Substitutions in a nanobody against an HxlR family regulator

The starting design was a 125-residue nanobody modelled against a DNA-binding HxlR family transcriptional regulator from Actinoplanes campanulatus. It sat on a mostly helical surface, chiefly through CDR2 and CDR3. All structures, and all verdicts of stronger, weaker or unchanged binding, were computed rather than measured.

Target sequence: MATDILRRVGEKWSVLLLAVLQHGPRSFNQLDRTVEGLSRRILTRTLRALEGDGLISRRPAGDRMEYALTDLGRSLLPLIVAIGEWAFEHAPQIEAARQRGGVR

Starting nanobody: QVQLVESGGGLVQAGGSLRLSCAASGRTSSIPTVGWFRQAPGKEREFVAAISRAYDLKYYADSVKGRFTISRDNAKNTVYLQMNSLKPEDTAVYYCAAQSRASLDFIDESLYNYWGQGTQVTVSS

Co-folded model of the target and the binder:
């Protein structure tokens, strides 16, 4: 259970979709147009996973469906940002360690 | 502190292409996100595109998606905006900007701490 949520914070497409939805609800086609390099099939799969975890909700908006952050999803964003900041700040140390470990 | 210098602007015919460059200097290790904004005469400045190192994310305004591509050359501390299929409505001063903290909110101008002076792009019909 908790392992599945931790996987979400490491998934590029999950992070991007949560980030996009912080600006308000979006239809499938709006998300498809916004996200570079994400196929419609992967978009569908990712949205289903996020909805299944309760991080986003799907609701009718006229004759189409919209996706929106839930309160739970919105509460996760600051943590995703913090992990990203940590990774960015420590990238030189991580690269140095990888070069040492790669030689061994 | 960080300095940003845009280049690559100019006059181009509709349907043409330009590549803008944003060269960063100073403490560039402290800028996880670089974005492009543009301001047409008499209009509010608007978001165009952004690239973030934190999650290797790229984000585009709807009006440019599929025509513009943002990229980064880390060795040169330079971010590029490749602008294809240019339209007269793309005419604007283009500004490069950077966030000093990793953020997943790319469109909020108040989160960008460093700004270039701008480069003019003019698309003739």
């Amino acid at each position: 259970m908790a392992t599945d949520i931790l996987r979400r914070v490491g998934e590029k497409w999950s992070v991007l979709l949560l980030a996009v939805l912080q600006h308000g609800p979006r239809s499938f086609n709006q998300l498809d147009r916004t996200v570079e390099g994400l196929s419609r099939r992967i978009l569908t799969r990712t949205l289903r996973a996020l909805e299944g975890d309760g991080l986003i909700s799907r609701r009718p908006a006229g004759d189409r469906m919209e996706y929106a952050l839930t309160d739970l999803g919105r509460s996760l964003l600051p943590l995703i940002v913090a992990i990203g900041e940590w990774a960015f700040e420590h990238a030189p140390q991580i690269e140095a360690a990888r070069q040492r470990g790669g030689v061994r | 502190q960080v300095q940003l210098v845009e280049s690559g602007g100019g006059l181009v015919q509709a349907g043409g292409s330009l590549r803008l460059s944003c060269a960063a200097s100073g403490r560039t290790s402290s800028i996880p996100t670089v974005g492009w904004f543009r301001q047409a005469p008499g209009k509010e400045r608007e978001f165009v595109a952004a690239i973030s190192r934190a999650y290797d994310l790229k984000y585009y305004a709807d009006s440019v998606k599929g025509r513009f591509t943002i990229s980064r050359d880390n060795a040169k501390n330079t971010v590029y905006l490749q602008m294809n299929s240019l339209k007269p409505e793309d005419t604007a001063v283009y500004y490069c900007a950077a966030q000093s903290r990793a953020s997943l909110d790319f469109i909020d101008e108040s989160l960008y701490n460093y700004w270039g002076q701008g480069t003019q792009v003019t698309v003739s019909s």

Numbering is sequential along each chain. In CDR2, Y55 lay against target V15, I80 and G84, D56 formed a salt bridge with target K12, L57 touched target K12 and L16, and Y59 covered target V20 and T34. In CDR3, L104 sat among target V15, A19, I80 and V81, R101 and A102 met target E85, and D105 and I107 met target H23. Binder P32 and R53 leaned on target F88, while framework Y60 and K65 reached the region around target E36.

Step 1 combined S29→L, P32→A and A102→W, and came out ahead in the prediction. The alanine at 102 had touched only target E85, whereas tryptophan spread across V81, G84, E85 and F88. In CDR1, position 32 still rested on target F88 and position 29 still grazed it. Binder Y55 also moved its hydrogen bond from the backbone of target I80 to that of V9. A glycine such as G84 leaves room on a helix for a broad ring, which makes the tryptophan a plausible contributor, but none of the substitutions was tested alone. All three passed into the current lead.

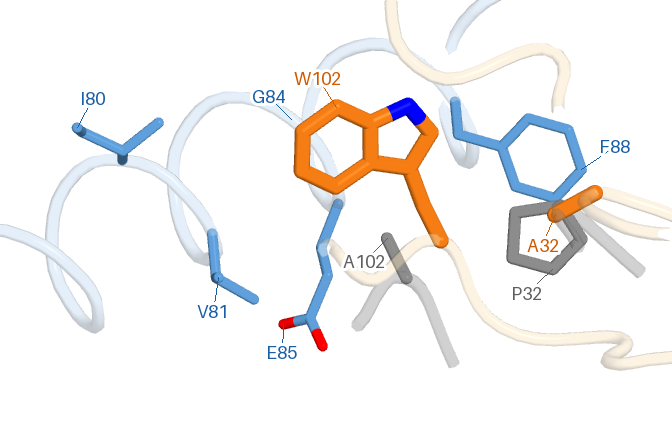
Binder A102→W and P32→A beside target V81, G84, E85 and F88, with old side chains gray, new ones orange and target residues blue. Throughout, dashed lines are the polar contacts of just the one model drawn; a bond that most other predictions lack is treated as absent in the text.

Step 2, R101→K in CDR3, left the prediction essentially unchanged. Lysine kept the salt bridge to target E85 and also lay against that residue, so either positive side chain seemed to serve. The current lead kept arginine.

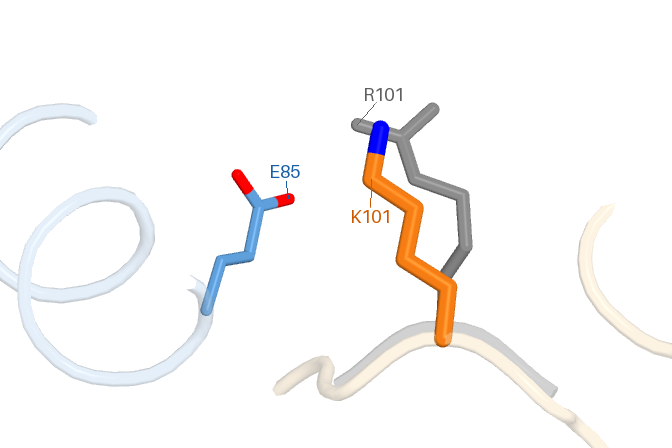
Binder R101→K beside target E85.

Step 3 tried W102→I and finished level with the current lead. Isoleucine still reached target G84, E85 and F88 but gave up V81, while binder Y55 regained its hydrogen bond to the backbone of target I80. A branched aliphatic group could apparently stand in for the ring in this background. Tryptophan stayed.

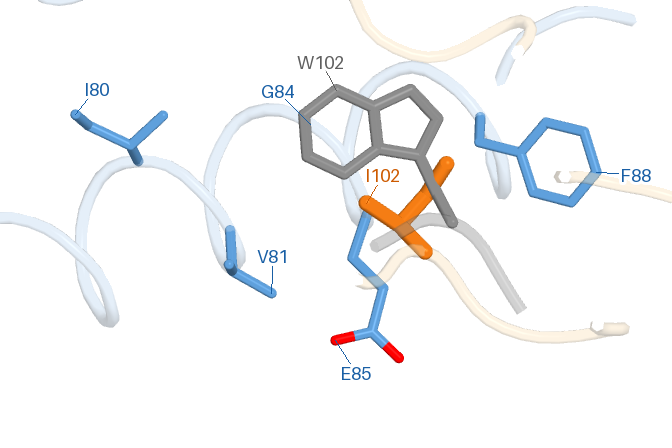
Binder W102→I with target V81, G84, E85 and F88.

Step 4, L57→F in CDR2, brought a predicted gain. Leucine had touched target K12 and L16. Phenylalanine kept L16, left K12 and extended to V20 and V35. The larger ring probably suited this cluster of aliphatic side chains by covering more nonpolar surface. It joined the current lead despite the loss of hydrogen bonds from binder Y60 to target T34 and from binder D105 to target H23.

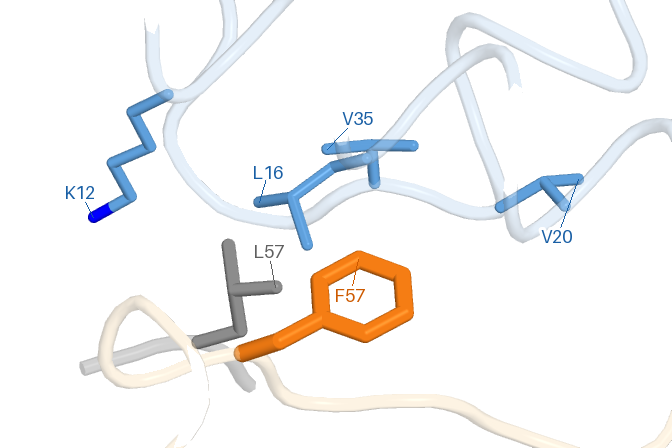
Binder L57→F among target K12, L16, V20 and V35.

Step 5 made Y55→M, F57→L and I107→L together, and the design fell behind in the prediction. Tyrosine had been lying against target K12, V15 and L16, with hydrogen bonds to V9 and K12. Methionine kept only the packing with K12 and V15. Leucine at 57 withdrew from target V20 and V35, while leucine at 107 still met target H23. Undoing the previous substitution likely cost something, though the three effects could not be separated.

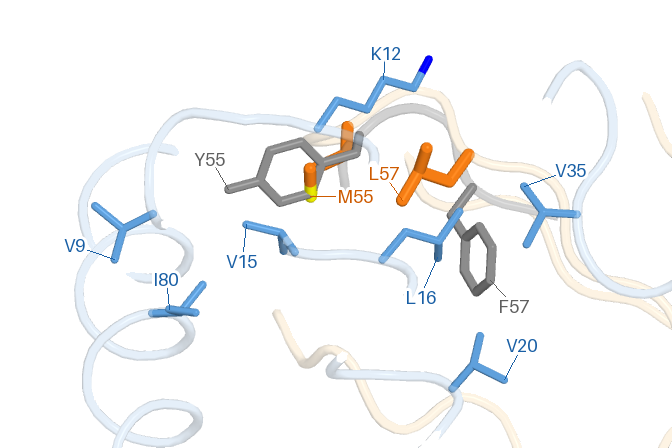
Binder Y55→M and F57→L near target V9, K12, V15, L16, V20 and V35.

In step 6, Y59→L in CDR2 made no clear difference to the prediction. Leucine held on to target T34 but lost V20, and the hydrogen bonds from binder Y60 and D105 returned. Those may have offset the reduced packing. The current lead retained tyrosine.

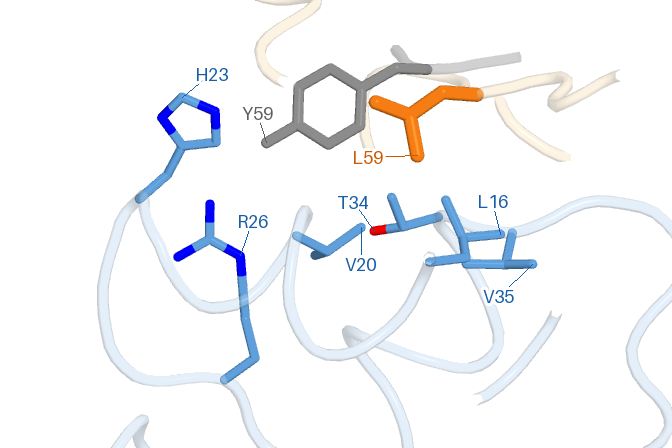
Binder Y59→L near target V20, T34 and V35.

Step 7, L104→I in CDR3, was a predicted tie. Isoleucine kept target V15, A19 and V81, along with the backbone hydrogen bond to target Q22. It lost target I80, which binder W102 picked up. This hydrophobic site seemed to accept different branching at the same size, and leucine remained.

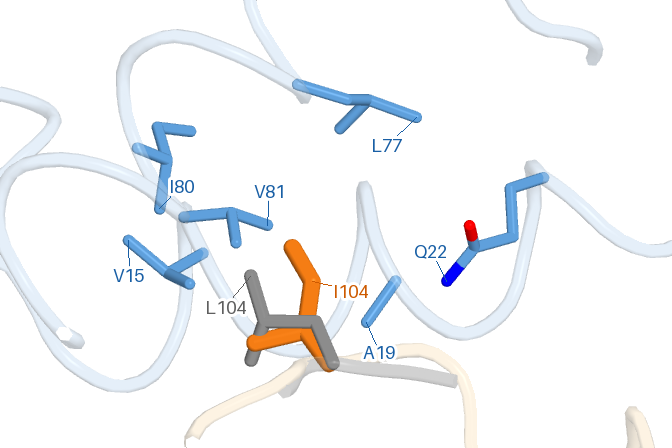
Binder L104→I among target V15, A19, Q22, I80 and V81.

Step 8 combined S30→P, A32→D and D56→Q, for a predicted loss. In CDR1, proline made fuller contact with target F88 than serine had, and aspartate touched that ring as alanine did. Position 56, by now only grazing target K12, continued to do so, and binder Y55 lost its hydrogen bond to target V9. A carboxylate against a nonpolar ring or a proline constraining the loop could have been responsible, but neither was isolated.

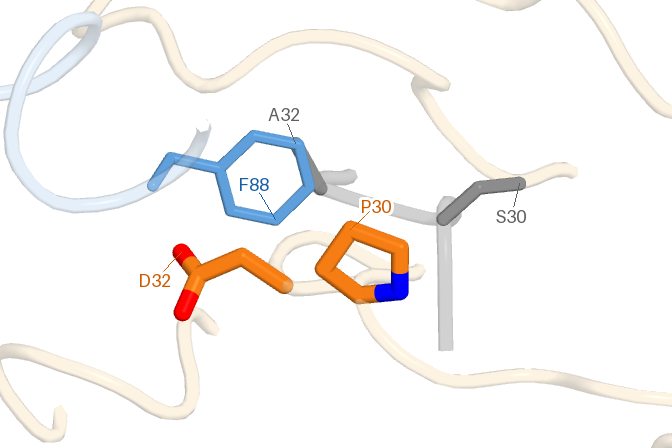
Binder A32→D and S30→P beside target F88.

Step 9 tested Y55→R alone and came out behind in the prediction. Arginine found no lasting contact, so the tyrosine's hydrogen bonds and its packing against target K12, V15 and L16 all went. Binder F57 shifted toward target K12 and V15 and away from V35. A flexible, positive side chain was probably a poor match for a nonpolar patch bordered by a lysine.

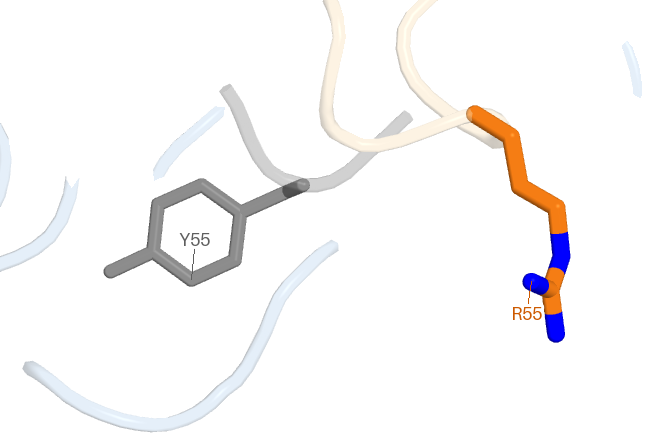
Binder Y55→R, with the old binder laid onto the new pose and no target residue near enough to draw.

Step 10, D105→L in CDR3, gave a predicted loss. Aspartate had rested against target H23, whereas leucine lay against Q22. Other contacts went too: binder Y55 left target L16, F57 left target V35, and L104 left target I80. Adding a hydrophobic group beside these polar target residues seemed to disturb the nonpolar packing elsewhere.

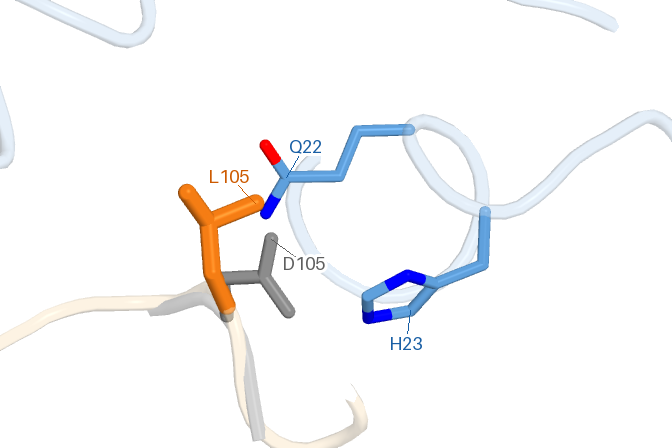
Binder D105→L beside target Q22 and H23.

With A32→I in step 11, the prediction held steady. Both side chains touched target F88, and nothing else changed at the interface. The extra nonpolar bulk found no new partner, and alanine was kept.

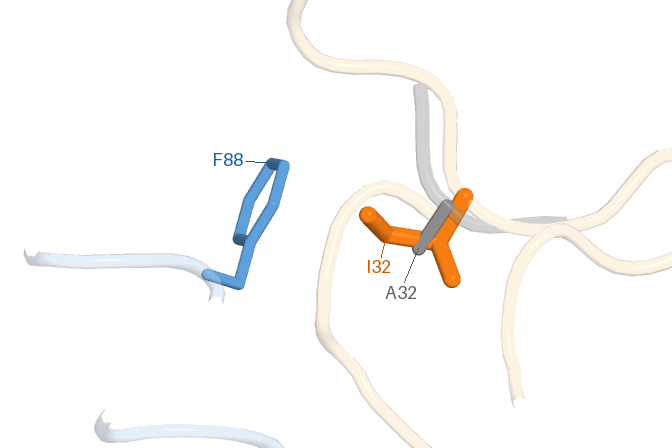
Binder A32→I beside target F88.

Step 12, Y55→T, ended behind the current lead in the prediction. Threonine kept none of the tyrosine's contacts with target V9, K12, V15 or L16, and binder F57 again traded target V35 for K12. Threonine has a hydroxyl but little reach. Taken with the arginine result, this suggested that the site favored a large side chain with a broad nonpolar face.

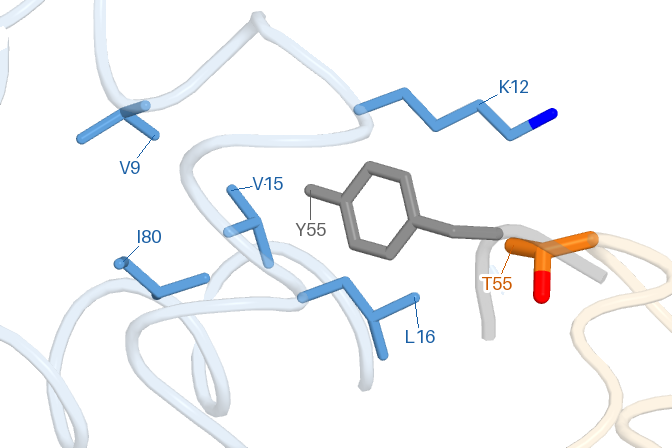
Binder Y55→T with target V9, K12, V15 and L16.

Step 13 made W102→F, and a predicted loss followed. Phenylalanine touched the same target residues as tryptophan, V81, G84, E85 and F88, but binder Y55 lost its hold on target V9, V15 and L16. Size alone did not explain the result, since isoleucine had been tolerated in the earlier background. The cost may have come indirectly, through the seating of CDR2.

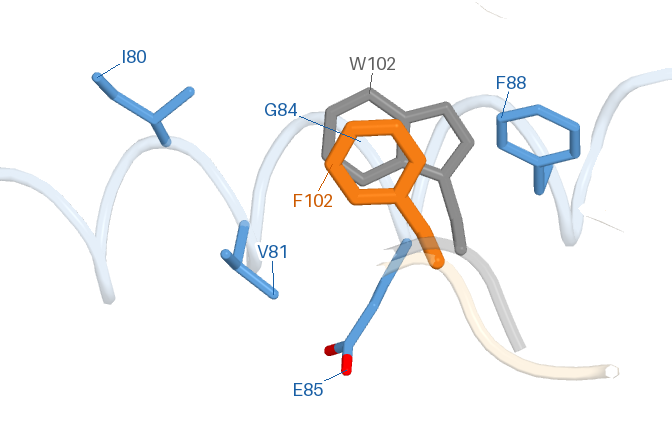
Binder W102→F against target V81, G84, E85 and F88.

Step 14, S103→A in CDR3, was neutral in the prediction. Serine had only brushed target V81, and alanine made no consistent contact. The hydroxyl appeared to contribute little, although it lay between two well-engaged residues. The substitution was not carried forward.

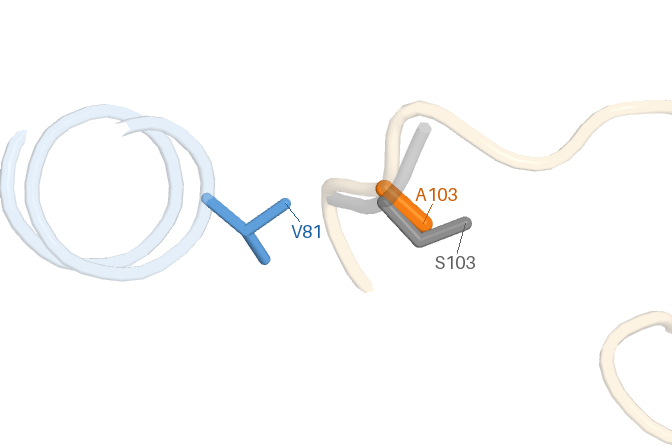
Binder S103→A near target V81.

Step 15 changed CDR2 with Y55→F, F57→L and Y59→E, and came out far behind in the prediction. Phenylalanine at 55 touched target G10, K12 and V15 but lacked the tyrosine's hydrogen bonds and its contact with L16. Leucine at 57 gave up target V20 and V35, and glutamate at 59 kept target T34 but also left V20. Uncovering that valine from both positions while placing a charge nearby might explain the size of the loss, though no single substitution could be blamed.

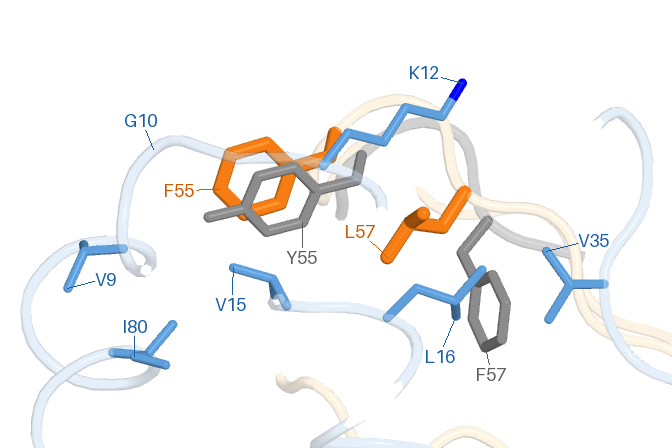
Binder Y55→F and F57→L near target V9, G10, K12, V15, L16 and V35.

Step 16, L104→Y, produced a large predicted loss. Leucine had fitted among target V15, A19, I80 and V81, but with tyrosine the nanobody could not be placed reliably, so there were no new contacts to read. Since isoleucine had been accepted, the likeliest inference was that a long ring with a polar tip did not fit this site.

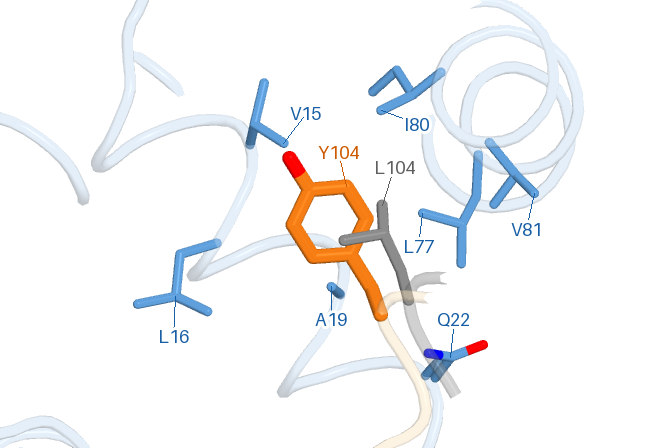
Binder L104→Y with target V15, A19, L77, I80 and V81.

Step 17, R53→I in CDR2, moved ahead in the prediction. Arginine had been only skimming target F88, and isoleucine had no persistent target contact. Binder F57 gained target W13, while Y55 lost its hydrogen bond to target V9 and binder K58 lost a salt bridge to target E36. These contacts did not clearly explain the gain, though the loop may have settled differently. This design became the current lead.

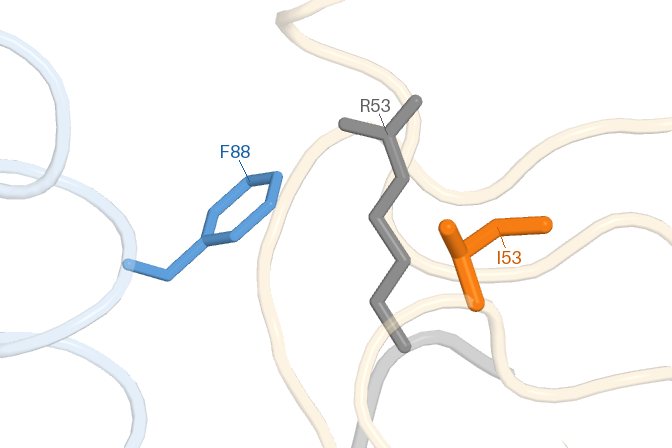
Binder R53→I near target F88.

Step 18 combined V34→M, S52→F and I107→T, with no appreciable predicted change. Binder position 34 stayed out of contact, the new phenylalanine just reached target L16, and threonine only grazed target H23 where isoleucine had rested against it. Binder F57 lost target W13, L104 lost target I80, and Y55 lost its hydrogen bond to target K12. The set was not adopted.

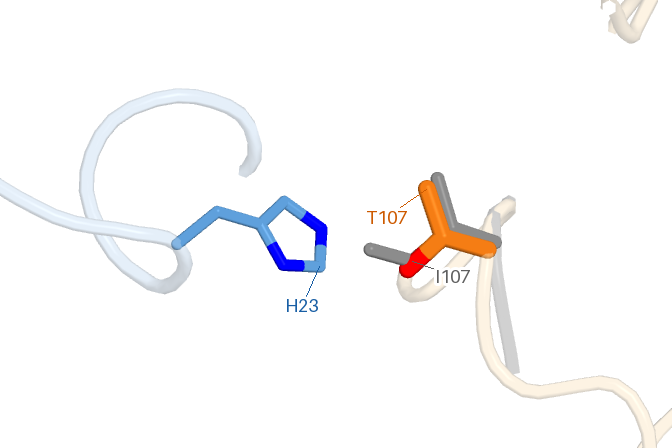
Binder I107→T, one of the combined substitutions, beside target H23.

Step 19 made I107→T by itself, and it fell far behind in the prediction. Contact with target H23 thinned again, and binder F57 again lost target W13. The smaller, more polar threonine probably covered the histidine ring less well. V34→M, S52→F or both had apparently compensated in the previous step, although the contacts did not show how.

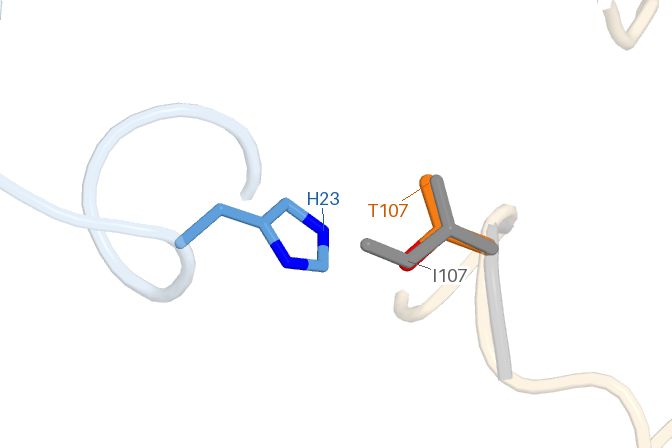
Binder I107→T alone, beside target H23.

The best design overall was the one from step 17, carrying S29→L, P32→A, R53→I, L57→F and A102→W. It came out far ahead of the start in the prediction, and its interface was modelled with moderate confidence.

Final nanobody: QVQLVESGGGLVQAGGSLRLSCAASGRTLSIATVGWFRQAPGKEREFVAAISIAYDFKYYADSVKGRFTISRDNAKNTVYLQMNSLKPEDTAVYYCAAQSRWSLDFIDESLYNYWGQGTQVTVSS

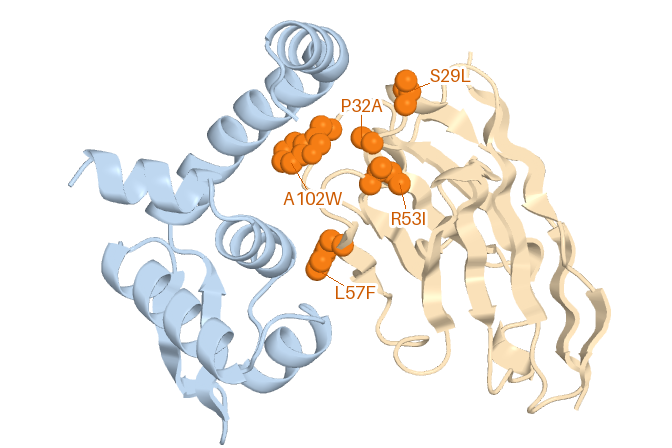
The final complex, with the target pale blue, the binder pale orange and the side chains that differ from the start as orange spheres.

Against this target, the predictions favored nonpolar packing from both CDR2 and CDR3. In CDR2, that meant tyrosine at 55 against target K12, V15 and L16, and phenylalanine at 57 against target W13, L16 and V35, with isoleucine preferred to arginine at 53 just outside the contact area. In CDR3, they favored leucine or isoleucine at 104 among target V15, A19 and V81, and tryptophan at 102 over target G84 and F88, where isoleucine had also served in an earlier background. They supported keeping a positive residue at 101 for target E85, and aspartate at 105 with isoleucine at 107 around target H23. Binder positions 32, 59 and 103 each accepted a nonpolar replacement without benefit.

The substitutions to avoid, by the same predictions, were arginine or threonine at 55, phenylalanine at 102, leucine at 105, and above all tyrosine at 104, threonine at 107 on its own, and replacing the CDR2 aromatics at 55, 57 and 59 together.